# Side-chain edits in a nanobody directed at a bacterial Aha1 family protein

The target was a bacterial Activator of Hsp90 ATPase 1 family protein, with the sequence: MIIHQEALIDASPADVYEVLTDGQKFAAATGMPARLGDREGETFSIFDGRVEGRQVELVRGERIVQAWRFGAAHPSCWDAGVYSVVRFTLAAQEGGTRFVIDHTGVPAEWLEHISGGYPTFYQQPLERYFAALARS

The starting binder was a nanobody (VHH): EVQLQESGGGLVQAGGSLRLSCAASGSISRYFIMGWYRQAPGKQREVVAVILRGGTTKYVDSVKGRFTISRDNAKNTVYLQMNSLKPEDTAVYYCNVLRGWFPPGEEWGKGTLVTVSS

Folding the sequences together gives this model.
């Protein structure tokens, strides 16, 4: 079972990568507390503990792979040891970034729900973050 | 966003049963997660039971086998059947619905008190 989404973000791949790997920037973009960094193997807790995981592969400005789950603060957190895998791919495109989301290992009942959240919790926060920087 | 109203709370002796209802002011079919939480005096609010739109249920260990959550989309109502009640089940019970991953798609009821006497 796989989720695939794409968006064009008006910022460089390096800048998008930094928001996705820096807890302060991610929290500023999403409006929710985050502990998140740029070291492979490091655990993370984002969206105020509702999503948890581990950075699996980090290629600066190009790719982020995470073990990803709804965590302890989520009302229907996943059973211990149950993770899905998300890959964010960042590629330069016409002065911005083609932001690609590939999310695999999602339980079938969760698929539509998780897919439907990406615009609200990733695309729009990123767009808003960079739009605010441009006007400042 | 819907408004939620709980009913069915009250005083019951240990070993007894209660059925809580959570009536929504509008359609609940779009909410992926619906659930019941409880808060005992001096404790943090904890999840009791949740039901996913697909019918999967999850319960906190202390109520498993005694409580049953269900939803009726036609009546816009979520239920919690509570059997074999114990004094430690005494709490204010809250209904909750969630459409998105997190707020702003979350709504809470005002709560209903359940008191279980020994």
């Amino acid at each position: 079972m796989i989720i695939h989404q794409e968006a064009l973000i008006d910022a460089s791949p390096a800048d998008v990568y930094e928001v996705l790997t820096d807890g302060q920037k991610f929290a500023a973009a999403t409006g929710m507390p985050a502990r998140l960094g740029d070291r492979e193997g490091e655990t993370f807790s984002i969206f105020d503990g509702r999503v948890e995981g581990r950075q699996v592969e980090l290629v600066r400005g190009e790719r982020i792979v995470q073990a990803w789950r709804f965590g302890a603060a989520h009302p229907s957190c996943w059973d211990a040891g149950v993770y899905s895998v998300v890959r964010f791919t960042l590629a330069a495109q016409e002065g911005g970034t083609r932001f690609v989301i590939d999310h695999t290992g999602v339980p079938a009942e969760w698929l539509e729900h998780i897919s439907g959240g990406y615009p609200t919790f990733y695309q729009q926060p990123l767009e808003r973050y960079f739009a605010a920087l441009a006007r400042s | 966003e819907v408004q939620l109203q709980e009913s069915g709370g009250g005083l019951v002796q240990a070993g007894g049963s209660l059925r809580l209802s959570c009536a929504a002011s509008g359609s609940i079919s779009r909410y992926f997660i619906m659930g019941w939480y409880r808060q005992a005096p001096g404790k943090q609010r904890e999840v009791v039971a949740v039901i996913l739109r697909g019918g999967t249920t999850k319960y906190v260990d202390s109520v498993k086998g005694r409580f049953t959550i269900s939803r009726d989309n036609a009546k816009n109502t979520v239920y919690l059947q509570m059997n074999s009640l114990k004094p430690e089940d005494t709490a204010v019970y809250y209904c909750n619905v969630l459409r998105g991953w997190f707020p702003p798609g979350e709504e809470w009821g005002k709560g209903t008190l359940v008191t279980v006497s020994s």

The site combined helical target residues (Glu109, Trp110, Glu112, His113, Ile114, Gly117, Tyr118, Phe121, Tyr122), strand residues (Arg50, Trp68, Phe70) and loop residues (Met32, Phe47, His74 to Cys77, Asp79). The nanobody, numbered sequentially here rather than by an antibody scheme, approached it with all three CDR loops. Its Trp101 lay against target Trp68, Phe70 and the helical residues between His113 and Tyr122.

All structures and binding outcomes described here were computed, and none came from an assay. In each round a script edited the incumbent, the best design so far, and the result was compared with that incumbent.

Round 1. The edits I33Y and F102T were predicted to be strongly detrimental to binding. In CDR1, Ile33 had rested on target Trp110, while Phe102 in CDR3 had packed against target Phe47, Arg50, Val51, Phe70, His74 and Phe121. Threonine probably could not fill that largely aromatic space, but no reliable pose emerged, and the edits could not be judged separately.

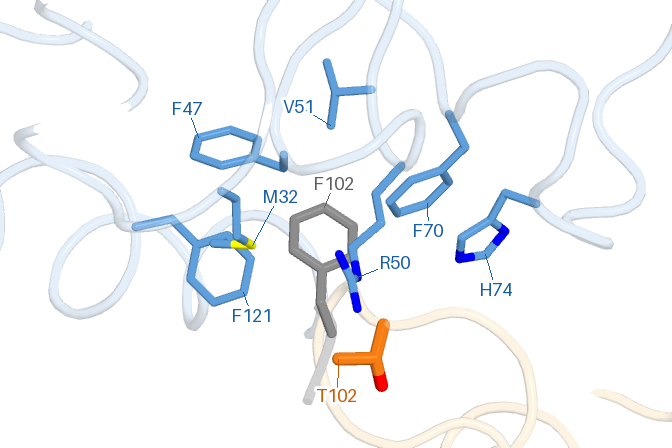
F102T is shown near target Phe47, Phe70 and Phe121, with the old side chain gray, the new one orange and target residues blue. Here and below, any dashes link polar atoms that lie close in one sampled model; the text counts only contacts that most of the models share.

Round 2. Under P103Q and P104E, both in CDR3, predicted binding was better. Pro103 had grazed target Phe121, and Gln103 instead brushed target Arg50. Glu104 packed on target Thr120, whereas Pro104 had made no lasting contact. The added contact or a less constrained backbone may have helped, and this design became the incumbent.

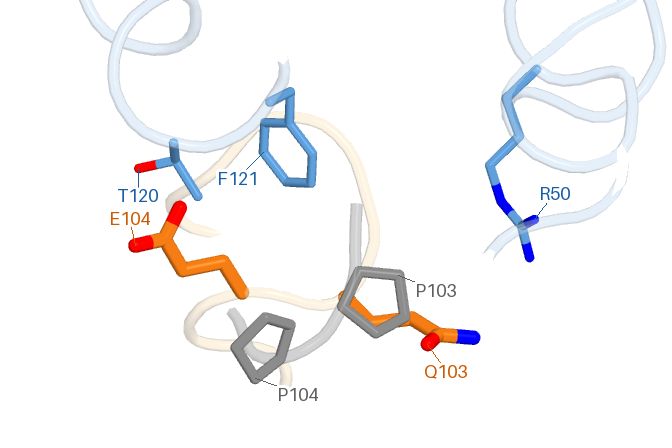
P103Q and P104E are shown with target Arg50, Thr120 and Phe121.

Round 3. For G54V with G55Y, the computed verdict on binding was very unfavorable. Both CDR2 glycines had made backbone hydrogen bonds to target Glu109, and the variant could not be placed with confidence. Glycine permits backbone angles that other residues resist, so the bulkier pair may have distorted this turn.

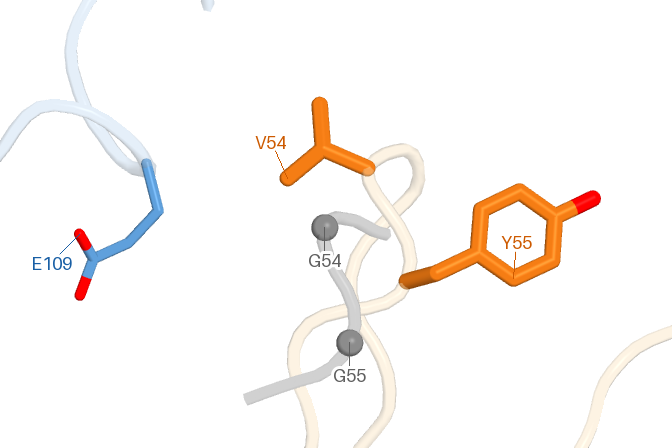
G54V and G55Y are shown with target Glu109.

Round 4. G54R alone was detrimental to modelled binding. Arginine might seem a natural partner for target Glu109, yet it only skimmed that residue. The backbone hydrogen bonds to Glu109 from binder positions 54, 55 and 56 all disappeared, suggesting that the shape of the turn mattered more than a complementary charge.

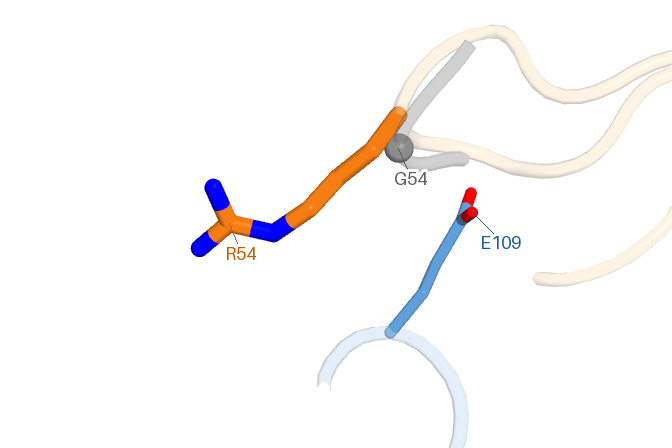
G54R is shown with target Glu109.

Round 5. With F32L and V50I, binding was expected to be far worse. The binder's Phe32 (CDR1) had lain against target Trp110 and His113, and its Val50 (CDR2) against target Pro75 and Ser76. Both edits preserved hydrophobicity but altered shape, removing a ring and adding a carbon, respectively. Without a dependable pose, the cause remained unresolved.

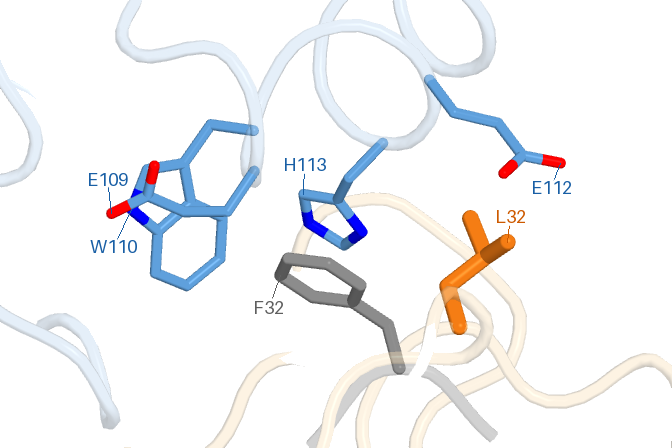
F32L is shown with target Glu109, Trp110, Glu112 and His113.

Round 6. The prediction for L52Y with F102V was strongly unfavorable. Leu52 in CDR2 had packed on target Glu109 and Trp110, and Phe102 on the cluster around target Phe47 and Phe121. Tyrosine may have crowded the first site, or valine underfilled the second, but no trustworthy pose was available to distinguish these possibilities.

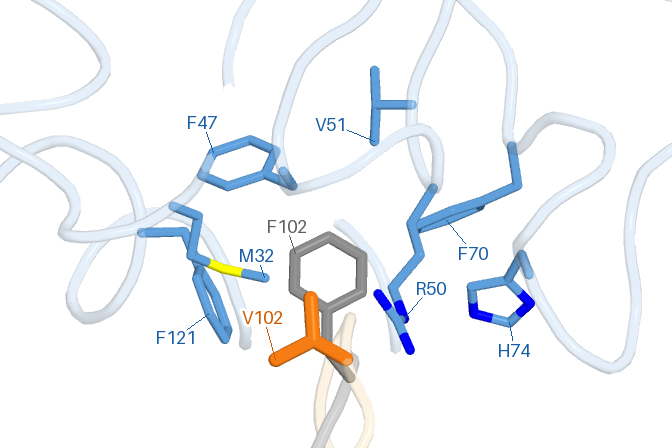
F102V is shown with target residues including Met32, Phe47, Phe70 and Phe121.

Round 7. T56P, in CDR2, was predicted to harm binding. Thr56 had hydrogen-bonded to target Glu109 through both backbone and side chain, whereas proline, lacking an amide hydrogen and a hydroxyl, merely packed against it. Binder Leu52, Gly54 and Gly55 also lost their contacts with Glu109, so the disturbance apparently spread through the turn.

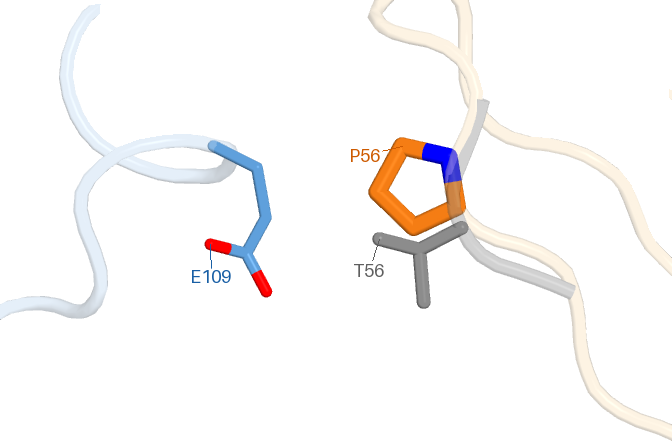
T56P is shown with target Glu109.

Round 8. Under T56S and G105V, modelled binding improved. Ser56 kept a side-chain hydrogen bond to target Glu109, though not the backbone one, and CDR3 position 105 had no persistent target contact before or after. Binder Ile33 gained packing on target Trp110, and binder Val47 and Leu98 on target Pro75, while Phe102 drew away from target Val51 and Phe70. The interface may have settled differently, though neither edit could be credited alone. Both passed into the new incumbent.

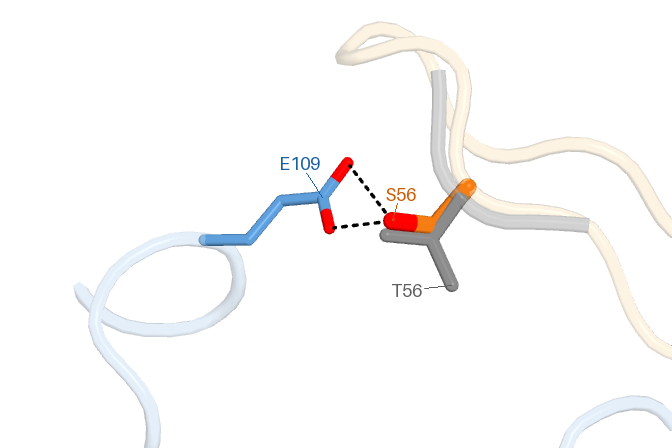
T56S is shown with target Glu109.

Round 9. For F32L with R53K, the predicted effect on binding was highly unfavorable. Phe32 had spanned target Glu109, Trp110 and His113, but leucine reached only His113. Neither arginine nor lysine at CDR2 position 53 held a steady contact in this comparison, and Ser56 lost its bond to target Glu109. The missing ring was a plausible, though unisolated, cause.

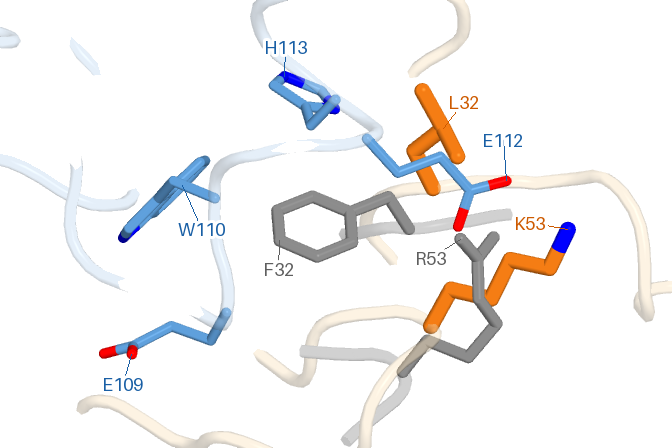
F32L and R53K are shown with target Glu109, Trp110, Glu112 and His113.

Round 10. L52I was computed to be detrimental to binding. Isoleucine packed on target Glu109 and Trp110 just as leucine had, so the contacts did not explain the decline. Branching closer to the backbone may have fitted less comfortably.

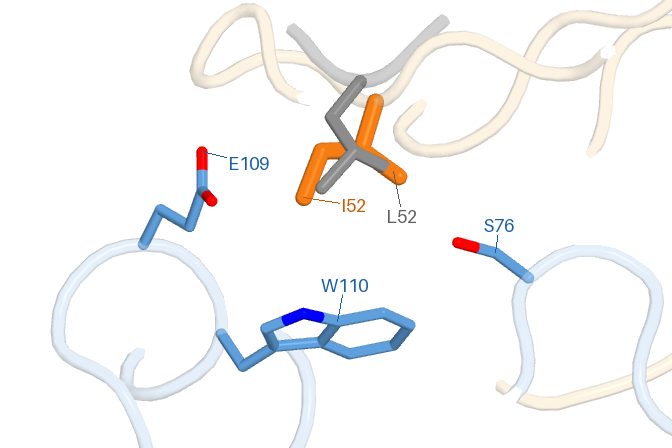
L52I is shown with target Ser76, Glu109 and Trp110.

Round 11. Under F102Q, predicted binding was much worse. Phenylalanine had touched target Met32, Phe47, Arg50, His74 and Phe121, of which glutamine retained only Phe121. A salt bridge from binder Arg53 to target Glu112 and packing of Trp101 on target Phe47 did not compensate. This single edit suggested that the position needed a large nonpolar ring.

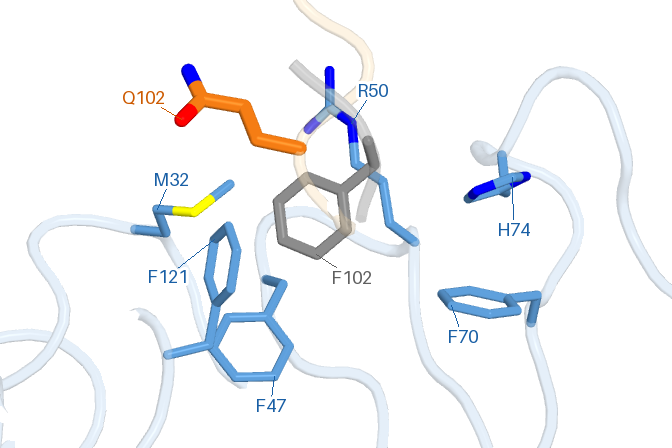
F102Q is shown with target Met32, Phe47, Arg50, Phe70, His74 and Phe121.

Round 12. The computed verdict on F32P with V50I was very unfavorable. Pro32 gave up target Glu109 and Trp110 and scarcely reached His113. Ile50 kept target Ser76 but lost Pro75, and binder Lys58 stopped packing on target Cys77. Poorer coverage of either the helix or the loop could have been responsible.

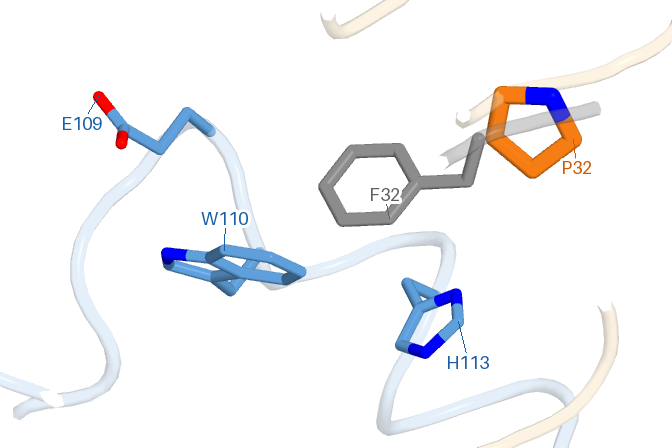
F32P is shown with target Glu109, Trp110 and His113.

Round 13. S56Y and F102Y together were predicted to be severely detrimental. Tyr56 packed on target Glu109 instead of hydrogen-bonding to it, perhaps because its hydroxyl sat too far from the backbone. Tyr102 kept most of the phenylalanine's partners but lost target His74. Binder Phe32 also left target Glu109, and the damage could not be assigned to either tyrosine.

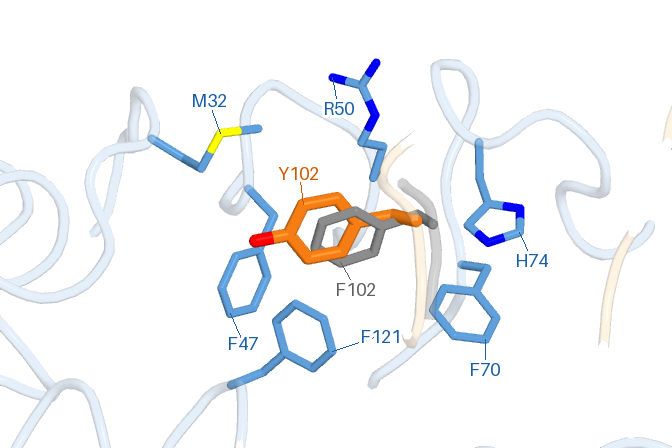
F102Y is shown with target Met32, Phe47, Arg50, Phe70, His74 and Phe121.

Round 14. With L98R in CDR3, binding was expected to be worse. Arginine still packed on target Pro75, but binder Val50 no longer did. Backbone hydrogen bonds from Gly100 to target His113 and from Trp101 to target His74 were lost, although Trp101 gained one to His113. The long, charged side chain probably disturbed a nonpolar patch.

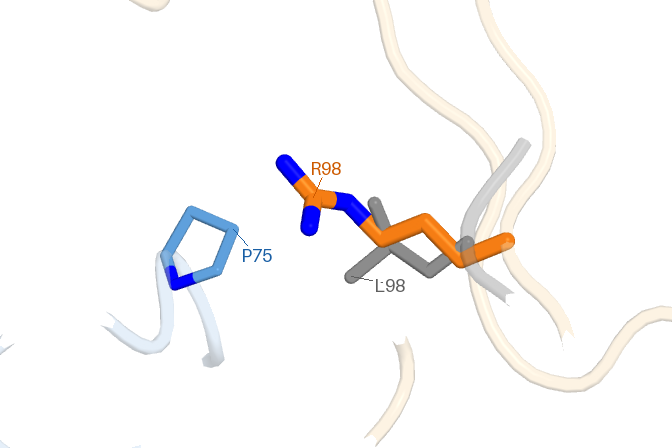
L98R is shown with target Pro75, the old binder being laid onto the new pose.

Round 15. For L52F, the modelled outcome was strongly unfavorable. The ring kept leucine's contacts with target Glu109 and Trp110, but binder Phe32 lost both, and framework Val47 lost target Pro75. The extra bulk seemingly displaced its neighbors. Taken with L52I, this pointed to a preference for leucine's particular shape.

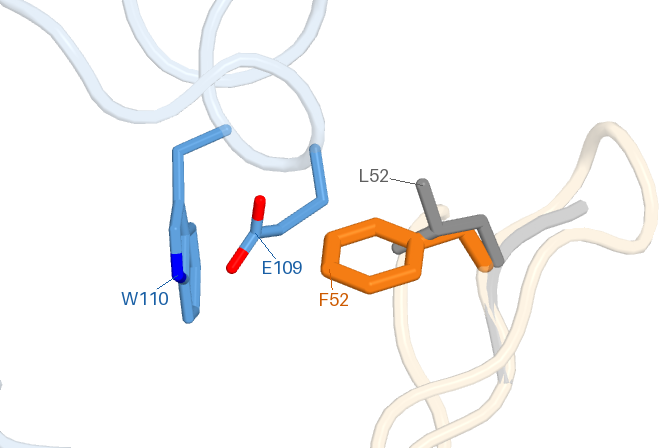
L52F is shown with target Glu109 and Trp110, the old binder being laid onto the new pose.

Round 16. G100N, in CDR3, was predicted to benefit binding. Glycine's backbone hydrogen bond to target His113 gave way to packing of asparagine on target Phe121, and binder Arg53 formed a salt bridge with target Glu112. These gains apparently outweighed the lost bond, and the variant became the incumbent.

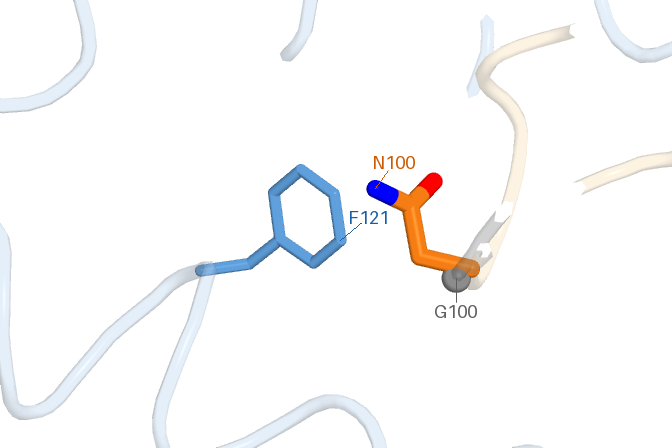
G100N is shown with target Phe121.

Round 17. Under G55D, computed binding was far worse. Gly55 had only grazed target Glu109, and aspartate made no stable contact, while binder Gly54 lost its backbone hydrogen bond to Glu109. Replacing glycine may have strained the turn, possibly compounded by repulsion between the carboxylates.

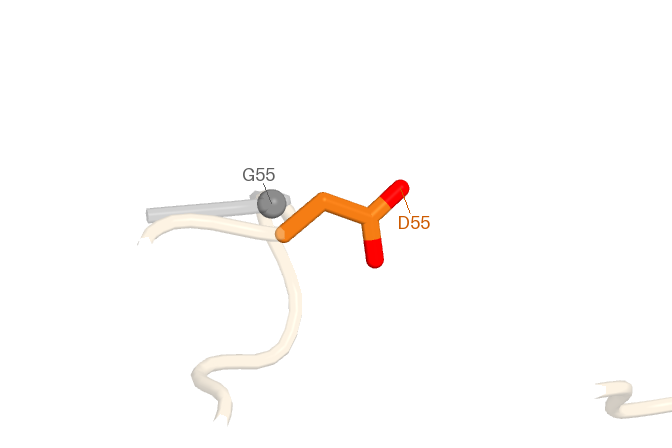
G55D is shown in close-up, with no target residue near enough to be drawn.

The best design overall came from round 16 and carried T56S, G100N, P103Q, P104E and G105V. Its interface was modelled with confidence, and its predicted binding was far better than that of the starting nanobody. Its sequence was: EVQLQESGGGLVQAGGSLRLSCAASGSISRYFIMGWYRQAPGKQREVVAVILRGGSTKYVDSVKGRFTISRDNAKNTVYLQMNSLKPEDTAVYYCNVLRNWFQEVEEWGKGTLVTVSS

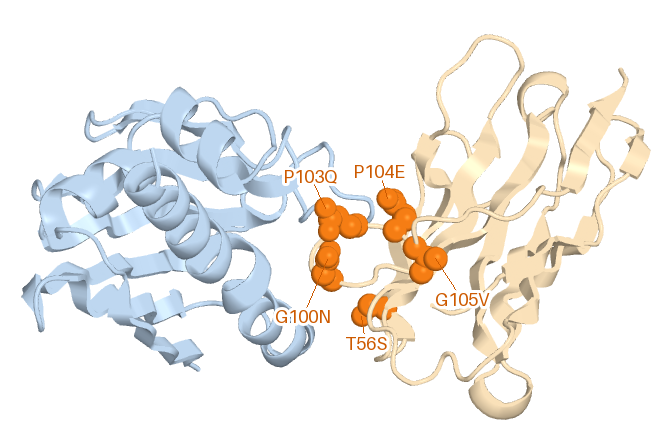
The final complex is shown with the target pale blue, the binder pale orange and side chains differing from the start as orange spheres.

For this target, the predictions favored an aromatic core in CDR3: Phe102 against target Met32, Phe47, Arg50, His74 and Phe121, beside Trp101, whose importance was inferred from its contacts because it was never edited. Target Glu109 was best served by a compact CDR2 turn with Gly54, Gly55 and a small hydroxyl side chain at position 56. Leu52 and probably Phe32 suited target Trp110, while binder Val47, Val50 and Leu98 covered target Pro75. At the edges, binder Arg53 and Lys58 paired with target Glu112 and Asp79. The room for improvement lay mainly in CDR3 around the aromatic core, with asparagine at 100 and the polar pair at 103 and 104. The predictions argued against bulk, charge or proline in the CDR2 turn, reshaping Leu52, arginine at 98, and removing the ring at 102 or, less certainly, at 32.